Researcher: The target is an M67 family metallopeptidase from Ferrovibrio, possibly a single domain of it, and the design is a 64-residue minibinder.

Target sequence: MSALRLSRAQAAQLAQLGEAAWPREACALLVGDSNLRVTEIVPAANVSTDPEREFELDPAVHIATLRRLRENGGTNRIIGHWHSHPNGRDEPSAKDAAMVSDPGLVWLITAVHDGRALPLRAFQAVAAGAGFGFTPLAIRQD

Starting binder: MYKIKIQKDVDLYDVLSELKILSHETIKRISDGELFILYKGINKDGEIVYVAKIDDYVYQLIRR

The two are predicted to dock like this:
Amino acid sequence: MSALRLSRAQAAQLAQLGEAAWPREACALLVGDSNLRVTEIVPAANVSTDPEREFELDPAVHIATLRRLRENGGTNRIIGHWHSHPNGRDEPSAKDAAMVSDPGLVWLITAVHDGRALPLRAFQAVAAGAGFGFTPLAIRQD
Amino acid sequence: MYKIKIQKDVDLYDVLSELKILSHETIKRISDGELFILYKGINKDGEIVYVAKIDDYVYQLIRR
Repeated sequence: MSALRLSRAQAAQLAQLGEAAWPREACALLVGDSNLRVTEIVPAANVSTDPEREFELDPAVHIATLRRLRENGGTNRIIGHWHSHPNGRDEPSAKDAAMVSDPGLVWLITAVHDGRALPLRAFQAVAAGAGFGFTPLAIRQD
Repeated sequence: MYKIKIQKDVDLYDVLSELKILSHETIKRISDGELFILYKGINKDGEIVYVAKIDDYVYQLIRR
């Protein structure tokens, strides 16, 4: 059974990003290896027109990251993304499910409740009929 | 979030001609200072598409 792997420092960085953005959703790209280890967090502006209730990761940051990874010639890739839920819910929303474009990508979520980040939750998008659902993904922190 | 297409040696304007262009902006990348133009358009299916050409590659990010 696969697990998402990240450091304590990375978890702390995401908690800080989520708390700082409240009451808006924050987001970042997750760069990682084939073993689902997050090797880099790439913060990006939330460019949604309704950022308290949804996120859209800055496409300029997304494109720049894709280019950089191609140019570096390594095997790391964008394995998913992170976003915060300022409403305190630690699971993907219906809006998150509607935004799924690729099965297998990691969805990492930080809920923020009363200004404080809750523990990370991870999910993978899976095909479900004509659309998508989410299955929990275990997290190992080191 | 985005469906991603990356194509080498594709004519940017052929890609843009398939979109109703809404806007564009010039992006300067902090890491190397290079400039590229990010286009935002709508395709025939009504989806928002972001397009940029960087070097020999055309990137399309498609939002559903």

Where is the site?

Modeller: It centres on the target helix from Pro59 to Glu71, with neighbouring loops around Glu56 and Ser101. The binder meets it with strands and loops. None of these binders has been made or assayed; all structures and outcomes are computed.

Researcher: Each mutant is built on the best design so far, the reference, and compared with it. What does M1F do?

Modeller: It is predicted to be neutral, so Met1 stays. At the binder's N-terminus, either side chain lies against target Phe55 and Glu56. Phenylalanine adds packing with target Met99 but loses the backbone hydrogen bond to it, perhaps an even trade.

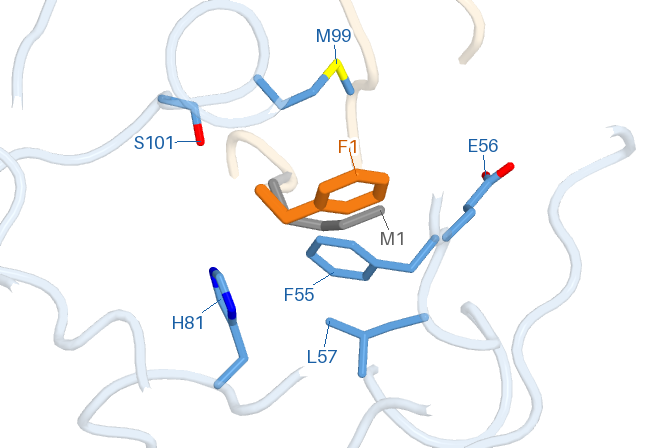
M1F, with the old side chain gray, the new one orange, and target residues including Phe55, Glu56 and Met99 blue. Throughout, dashed lines are the polar contacts of just the one model drawn; the text follows the consensus of the predictions, so the two can differ.

Researcher: And Y57F?

Modeller: Computed binding holds level, and the reference stands. Both rings rest against target Arg70 from the fifth strand, suggesting that the hydroxyl contributes little.

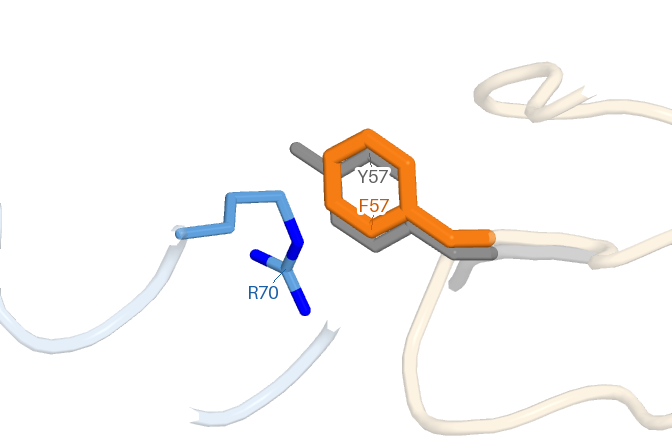
Y57F beside target Arg70.

Researcher: What about R29W?

Modeller: Predicted affinity increases, and this becomes the reference. Binder Arg29, on the second strand, lies against target Ala64 and Arg67, putting two positive charges close together. Tryptophan keeps both contacts without the charge, so relief of repulsion is the likely benefit.

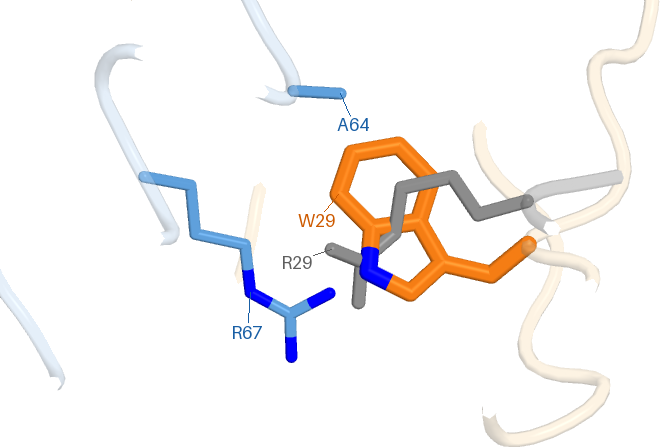
R29W with target Ala64 and Arg67.

Researcher: How does K3I+W29R fare?

Modeller: It is predicted to be strongly deleterious, and Trp29 stays. In the reference, binder Lys3 on the first strand only grazes target Ser101. The mutant cannot be placed reliably, so its contacts are unknown. Restoring a positive charge near target Arg67 may hurt, but the two mutations cannot be separated.

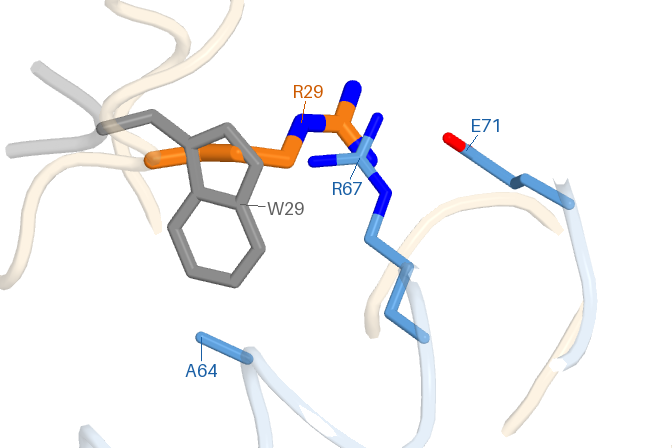
W29R, laid onto the earlier design's pose, near target Ala64, Arg67 and Glu71.

Researcher: And L38Y?

Modeller: Computed binding goes down, so leucine remains. Either residue contacts target Pro59 from the third strand, while elsewhere binder Asp55 loses its salt bridge to target Arg67. The larger ring may shift how the sheet sits.

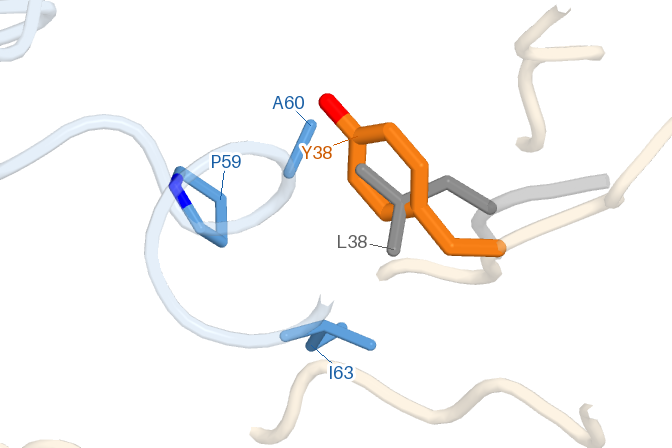
L38Y near target Pro59, Ala60 and Ile63.

Researcher: What happens with I4E+W29N?

Modeller: The pair is predicted to be beneficial, and both are carried forward. On the first strand, binder Ile4 packs against target His62 and Leu66; glutamate keeps the leucine contact and hydrogen-bonds to the histidine. Binder Asn29 only brushes target Ala64 and Arg67, but remains uncharged. The N-terminus also rearranges, with binder Met1 gaining a backbone hydrogen bond to target His81 and losing one to Met99. A polar partner for His62 plausibly helps, though neither mutation is seen alone.

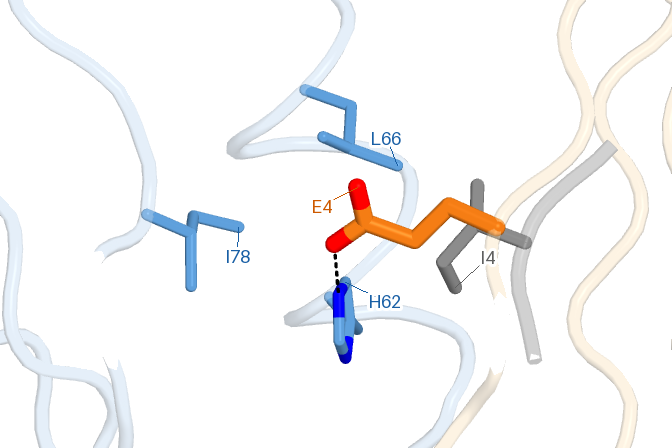
I4E with target His62, Leu66 and Ile78.

Researcher: What does Y59V do?

Modeller: It is predicted to destabilize the complex and is dropped. Binder Tyr59, on the fifth strand, spans target Ile63, Leu66 and Arg67 and hydrogen-bonds to Arg70. Valine hardly reaches the first two and misses the arginines, so it is probably too short to cover this face of the helix.

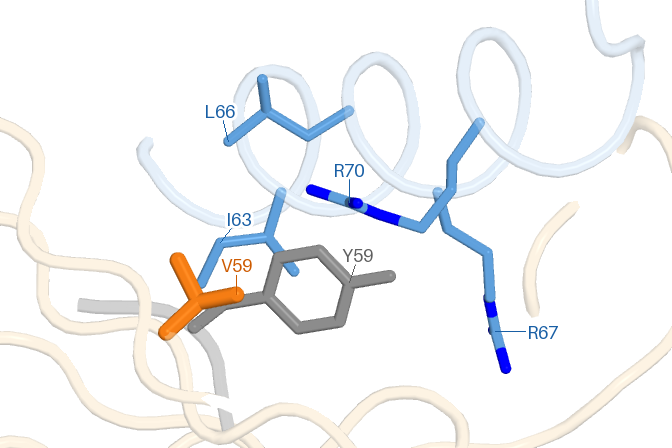
Y59V opposite target Ile63, Leu66, Arg67 and Arg70.

Researcher: And E4R+I27N?

Modeller: Predicted affinity decreases sharply, and neither is kept. Binder Arg4 still touches target Leu66 but lacks glutamate's hydrogen bond to His62. On the second strand, binder Asn27 keeps isoleucine's contact with target Ala60, but offers a polar amide to a methyl group. Either change could be costly, and the binder's first two residues also lose their packing against target Leu57.

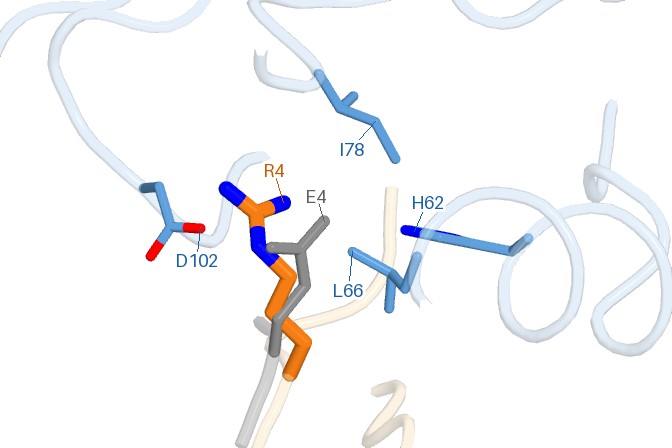
E4R among target His62, Leu66, Ile78 and Asp102.

Researcher: How about Y2H+N29F?

Modeller: That mutant is inferior by the score, so the reference holds. In the N-terminal loop, binder Tyr2 hydrogen-bonds to target Glu56 and the Leu57 backbone, and nestles against Leu57, Pro59 and His62. Histidine retains only the His62 contact, adding a backbone bond to target Ser101. Binder Phe29 regains packing with target Ala64 and Arg67, much like the earlier tryptophan, which makes losing the tyrosine the likelier cause.

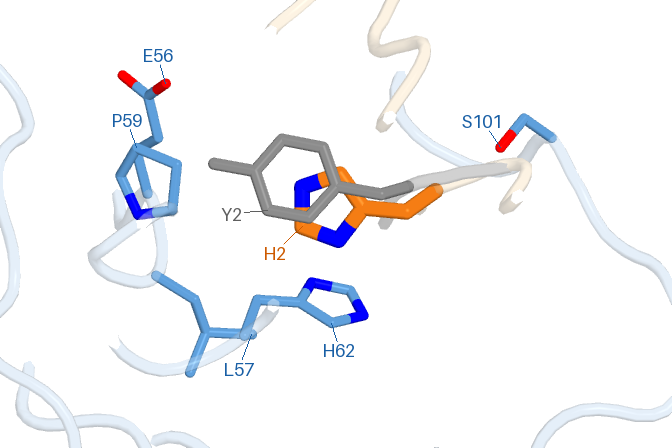
Y2H with target Glu56, Leu57, Pro59, His62 and Ser101.

Researcher: And Y57E?

Modeller: Predicted affinity is about the same, and tyrosine stays. Glutamate replaces packing against target Arg70 with a salt bridge, while binder Asp32 loses its bridge to target Arg67. These may offset each other, or the position may simply be tolerant.

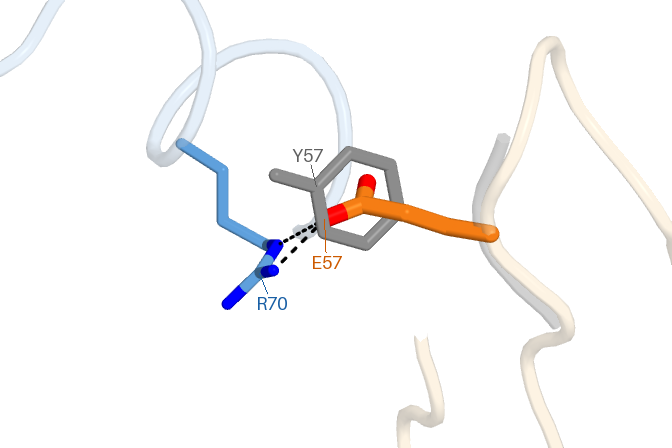
Y57E beside target Arg70.

Researcher: What comes of N29D+I54Y?

Modeller: Together they are predicted to be neutral and are not adopted. Binder Asp29 forms a salt bridge with target Arg67. On the fourth strand, binder Tyr54 lies against that arginine as isoleucine does and adds a hydrogen bond. The arginine already has acidic partners, so more polar contacts may barely repay the cost of shedding water.

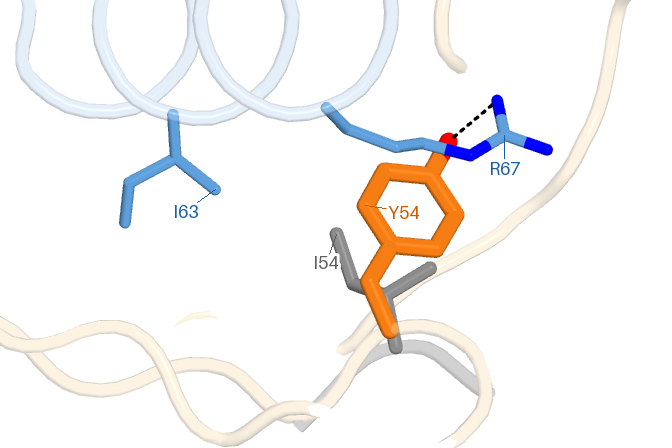
I54Y near target Ile63 and Arg67.

Researcher: What about L61F?

Modeller: Computed binding goes down steeply, and leucine is retained. From the fifth strand, binder Leu61 fits among target Pro59, His62 and Ile63, in the middle of the interface. The mutant has no dependable modelled arrangement, so it is only an inference that the rigid ring is too bulky there.

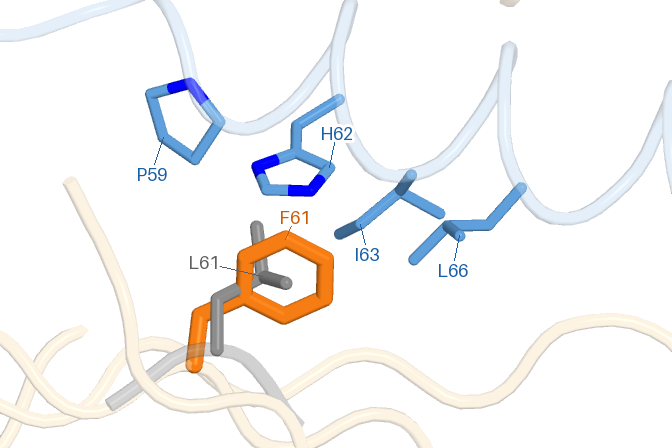
L61F with target Pro59, His62, Ile63 and Leu66.

Researcher: And N29D+I62V?

Modeller: Computed binding is essentially unchanged, as is the reference. Binder Asp29 again pairs with target Arg67, but binder Asp55 loses its own bridge, as though the acids compete. On the fifth strand, binder Ile62 only skims target Ser101 and valine has no lasting contact, so little seems at stake there.

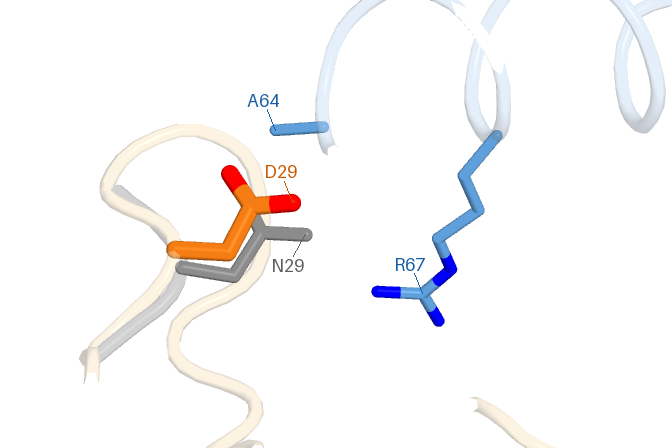
N29D near target Ala64 and Arg67.

Researcher: How does E4F+L38W compare?

Modeller: It is far inferior by the score and is set aside. Binder Phe4 keeps contact with target Leu66 but cannot supply the hydrogen bond to His62. Binder Trp38 touches target Pro59 without leucine's contact to Ala60. Both echo earlier setbacks, from replacing the glutamate and from enlarging position 38, but their shares are unresolved.

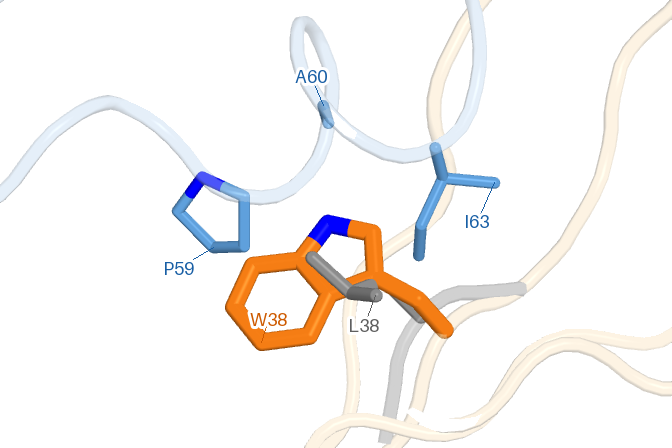
L38W beside target Pro59, Ala60 and Ile63.

Researcher: And Y50F+R64D?

Modeller: The pair is predicted to destabilize the complex greatly, so neither stays. On the fourth strand, binder Phe50 still meets target Pro59 but lacks the hydroxyl that bonds to Glu56. The binder's C-terminal Arg64 lightly touches target Ala98, Val100 and Ser101, whereas aspartate makes no persistent contact. Binder Met1 also slips from target Phe55, Glu56 and Leu57 toward His81. A loosened hold on the Glu56 loop may explain the drop, though either mutation could be responsible.

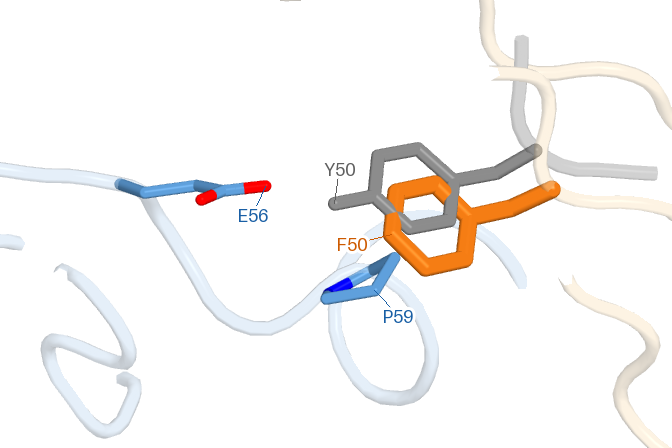
Y50F with target Glu56 and Pro59.

Researcher: What does Y59M+R63F give?

Modeller: Predicted affinity decreases, leaving the reference in place. Binder Met59 keeps target Ile63 and Leu66 but gives up tyrosine's contacts with Arg67 and Arg70. Further along that strand, binder Phe63 packs against target Glu56 and Met99, without arginine's salt bridge to Glu56. Each removes a polar interaction that nonpolar packing may not make up for.

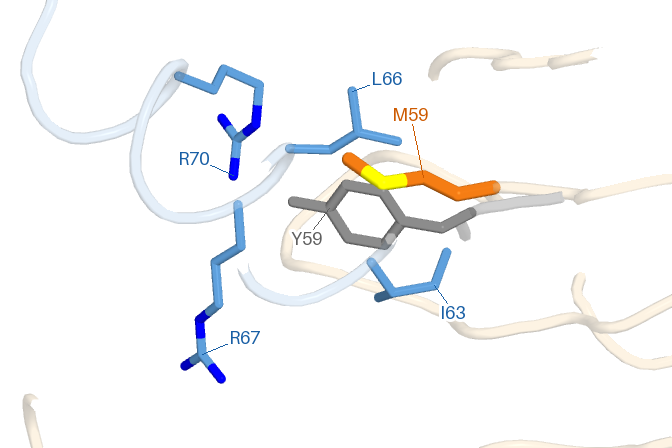
Y59M opposite target Ile63, Leu66, Arg67 and Arg70.

Researcher: And I27V+S31N?

Modeller: Computed binding goes up, and this mutant becomes the reference. Binder Val27 preserves the nonpolar contact with target Ala60. In the following loop, Ser31 has no regular target partner, while asparagine hydrogen-bonds to the target's Ala64 backbone and to Arg68, also lying against that arginine. Binder Ile30 gains contact with target Val61, and binder Phe36 with target Ile63. The longer amide looks like the main contributor, but it is not isolated from the valine.

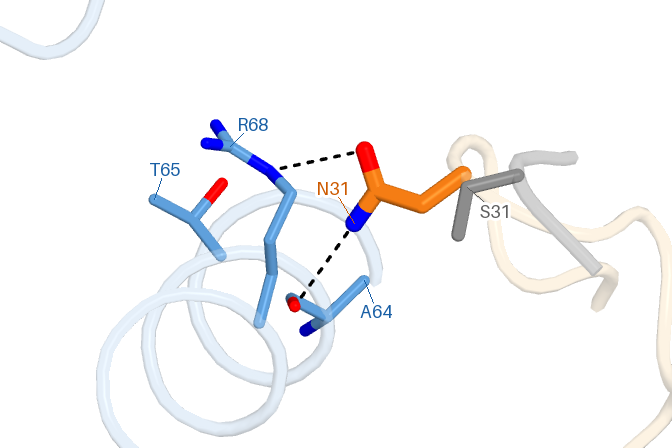
S31N with target Ala64, Thr65 and Arg68.

Researcher: What about F36Y+V58I?

Modeller: It is predicted to be deleterious and is not carried forward. Binder Phe36, on the third strand, sits against target Ala60 and Ile63, which tyrosine scarcely touches. Binder Asn31 also loses target Arg68, and binder Ile30 loses target Val61. Position 58, on the fifth strand, makes no stable target contact either way. The hydroxyl probably suits this nonpolar patch poorly, although an indirect effect of V58I is possible.

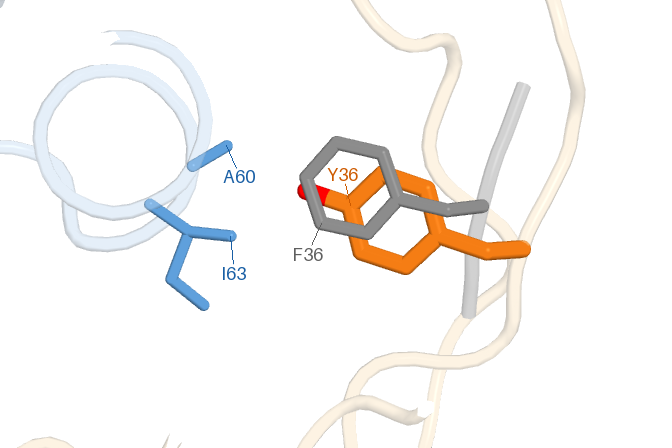
F36Y near target Ala60 and Ile63.

Researcher: And M1R+R64W?

Modeller: Predicted affinity decreases by a wide margin, and the reference stands. Binder Met1 lies among target Phe55, Glu56, Leu57 and Met99, with backbone hydrogen bonds to His81 and Ser101. Arginine keeps only Met99 and picks up target Trp107. In this reference, binder Arg64 hydrogen-bonds to the target's Val100 backbone and to Ser101, while tryptophan merely rests against them. Both termini lose hydrogen bonds, and either loss could matter.

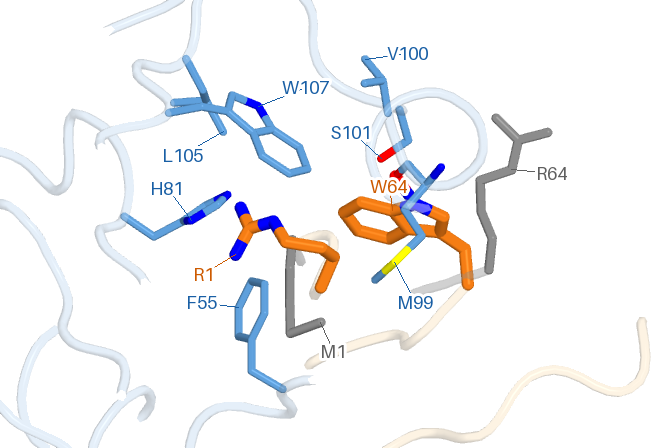
M1R+R64W among target residues including Phe55, His81, Met99, Val100, Ser101 and Trp107.

Researcher: Which design is best overall?

Modeller: The one carrying I4E+I27V+R29N+S31N relative to the start. Its predicted binding is far better than the starting binder's, and its interface is modelled with confidence.

Final binder: MYKEKIQKDVDLYDVLSELKILSHETVKNINDGELFILYKGINKDGEIVYVAKIDDYVYQLIRR

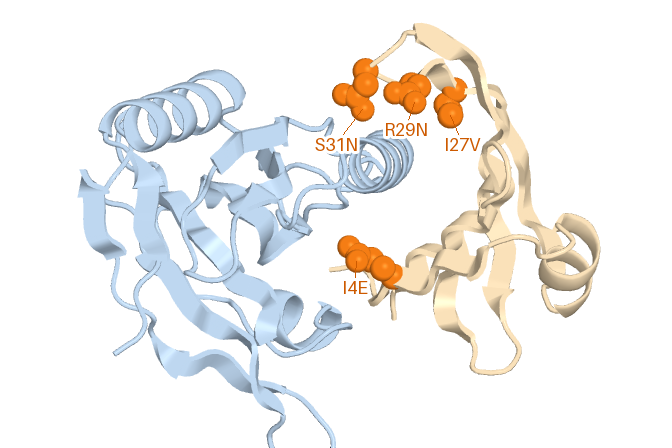
The whole final complex, with the target pale blue, the binder pale orange, and side chains that differ from the start as orange spheres.

Researcher: So what does this target want from a binder?

Modeller: The predictions favor closely fitting nonpolar side chains over target Pro59, Ala60, Ile63 and Leu66. On the binder, that means leucines at 38 and 61, phenylalanine at 36, valine or isoleucine at 27, and tyrosine's long reach at 59.

Around that core they favor specific polar partners: binder Glu4 for target His62, binder Asn31 for target Ala64 and Arg68, and binder Tyr2, Tyr50 and Arg63 for target Glu56. Binder Met1 and Arg64 hold the termini against the neighbouring loops. Many of these preferences rest on paired mutations, so they are less certain individually.

Binder Asp32 and Asp55 already serve target Arg67, and another acid brings no predicted gain, while binder position 57 tolerates a ring or a glutamate. The predictions argue against a positive charge at binder position 29, aromatic bulk at 38 or 61, a short side chain at 59, and probably a hydroxyl at 36 or swaps that strip the hydrogen bonds around the core.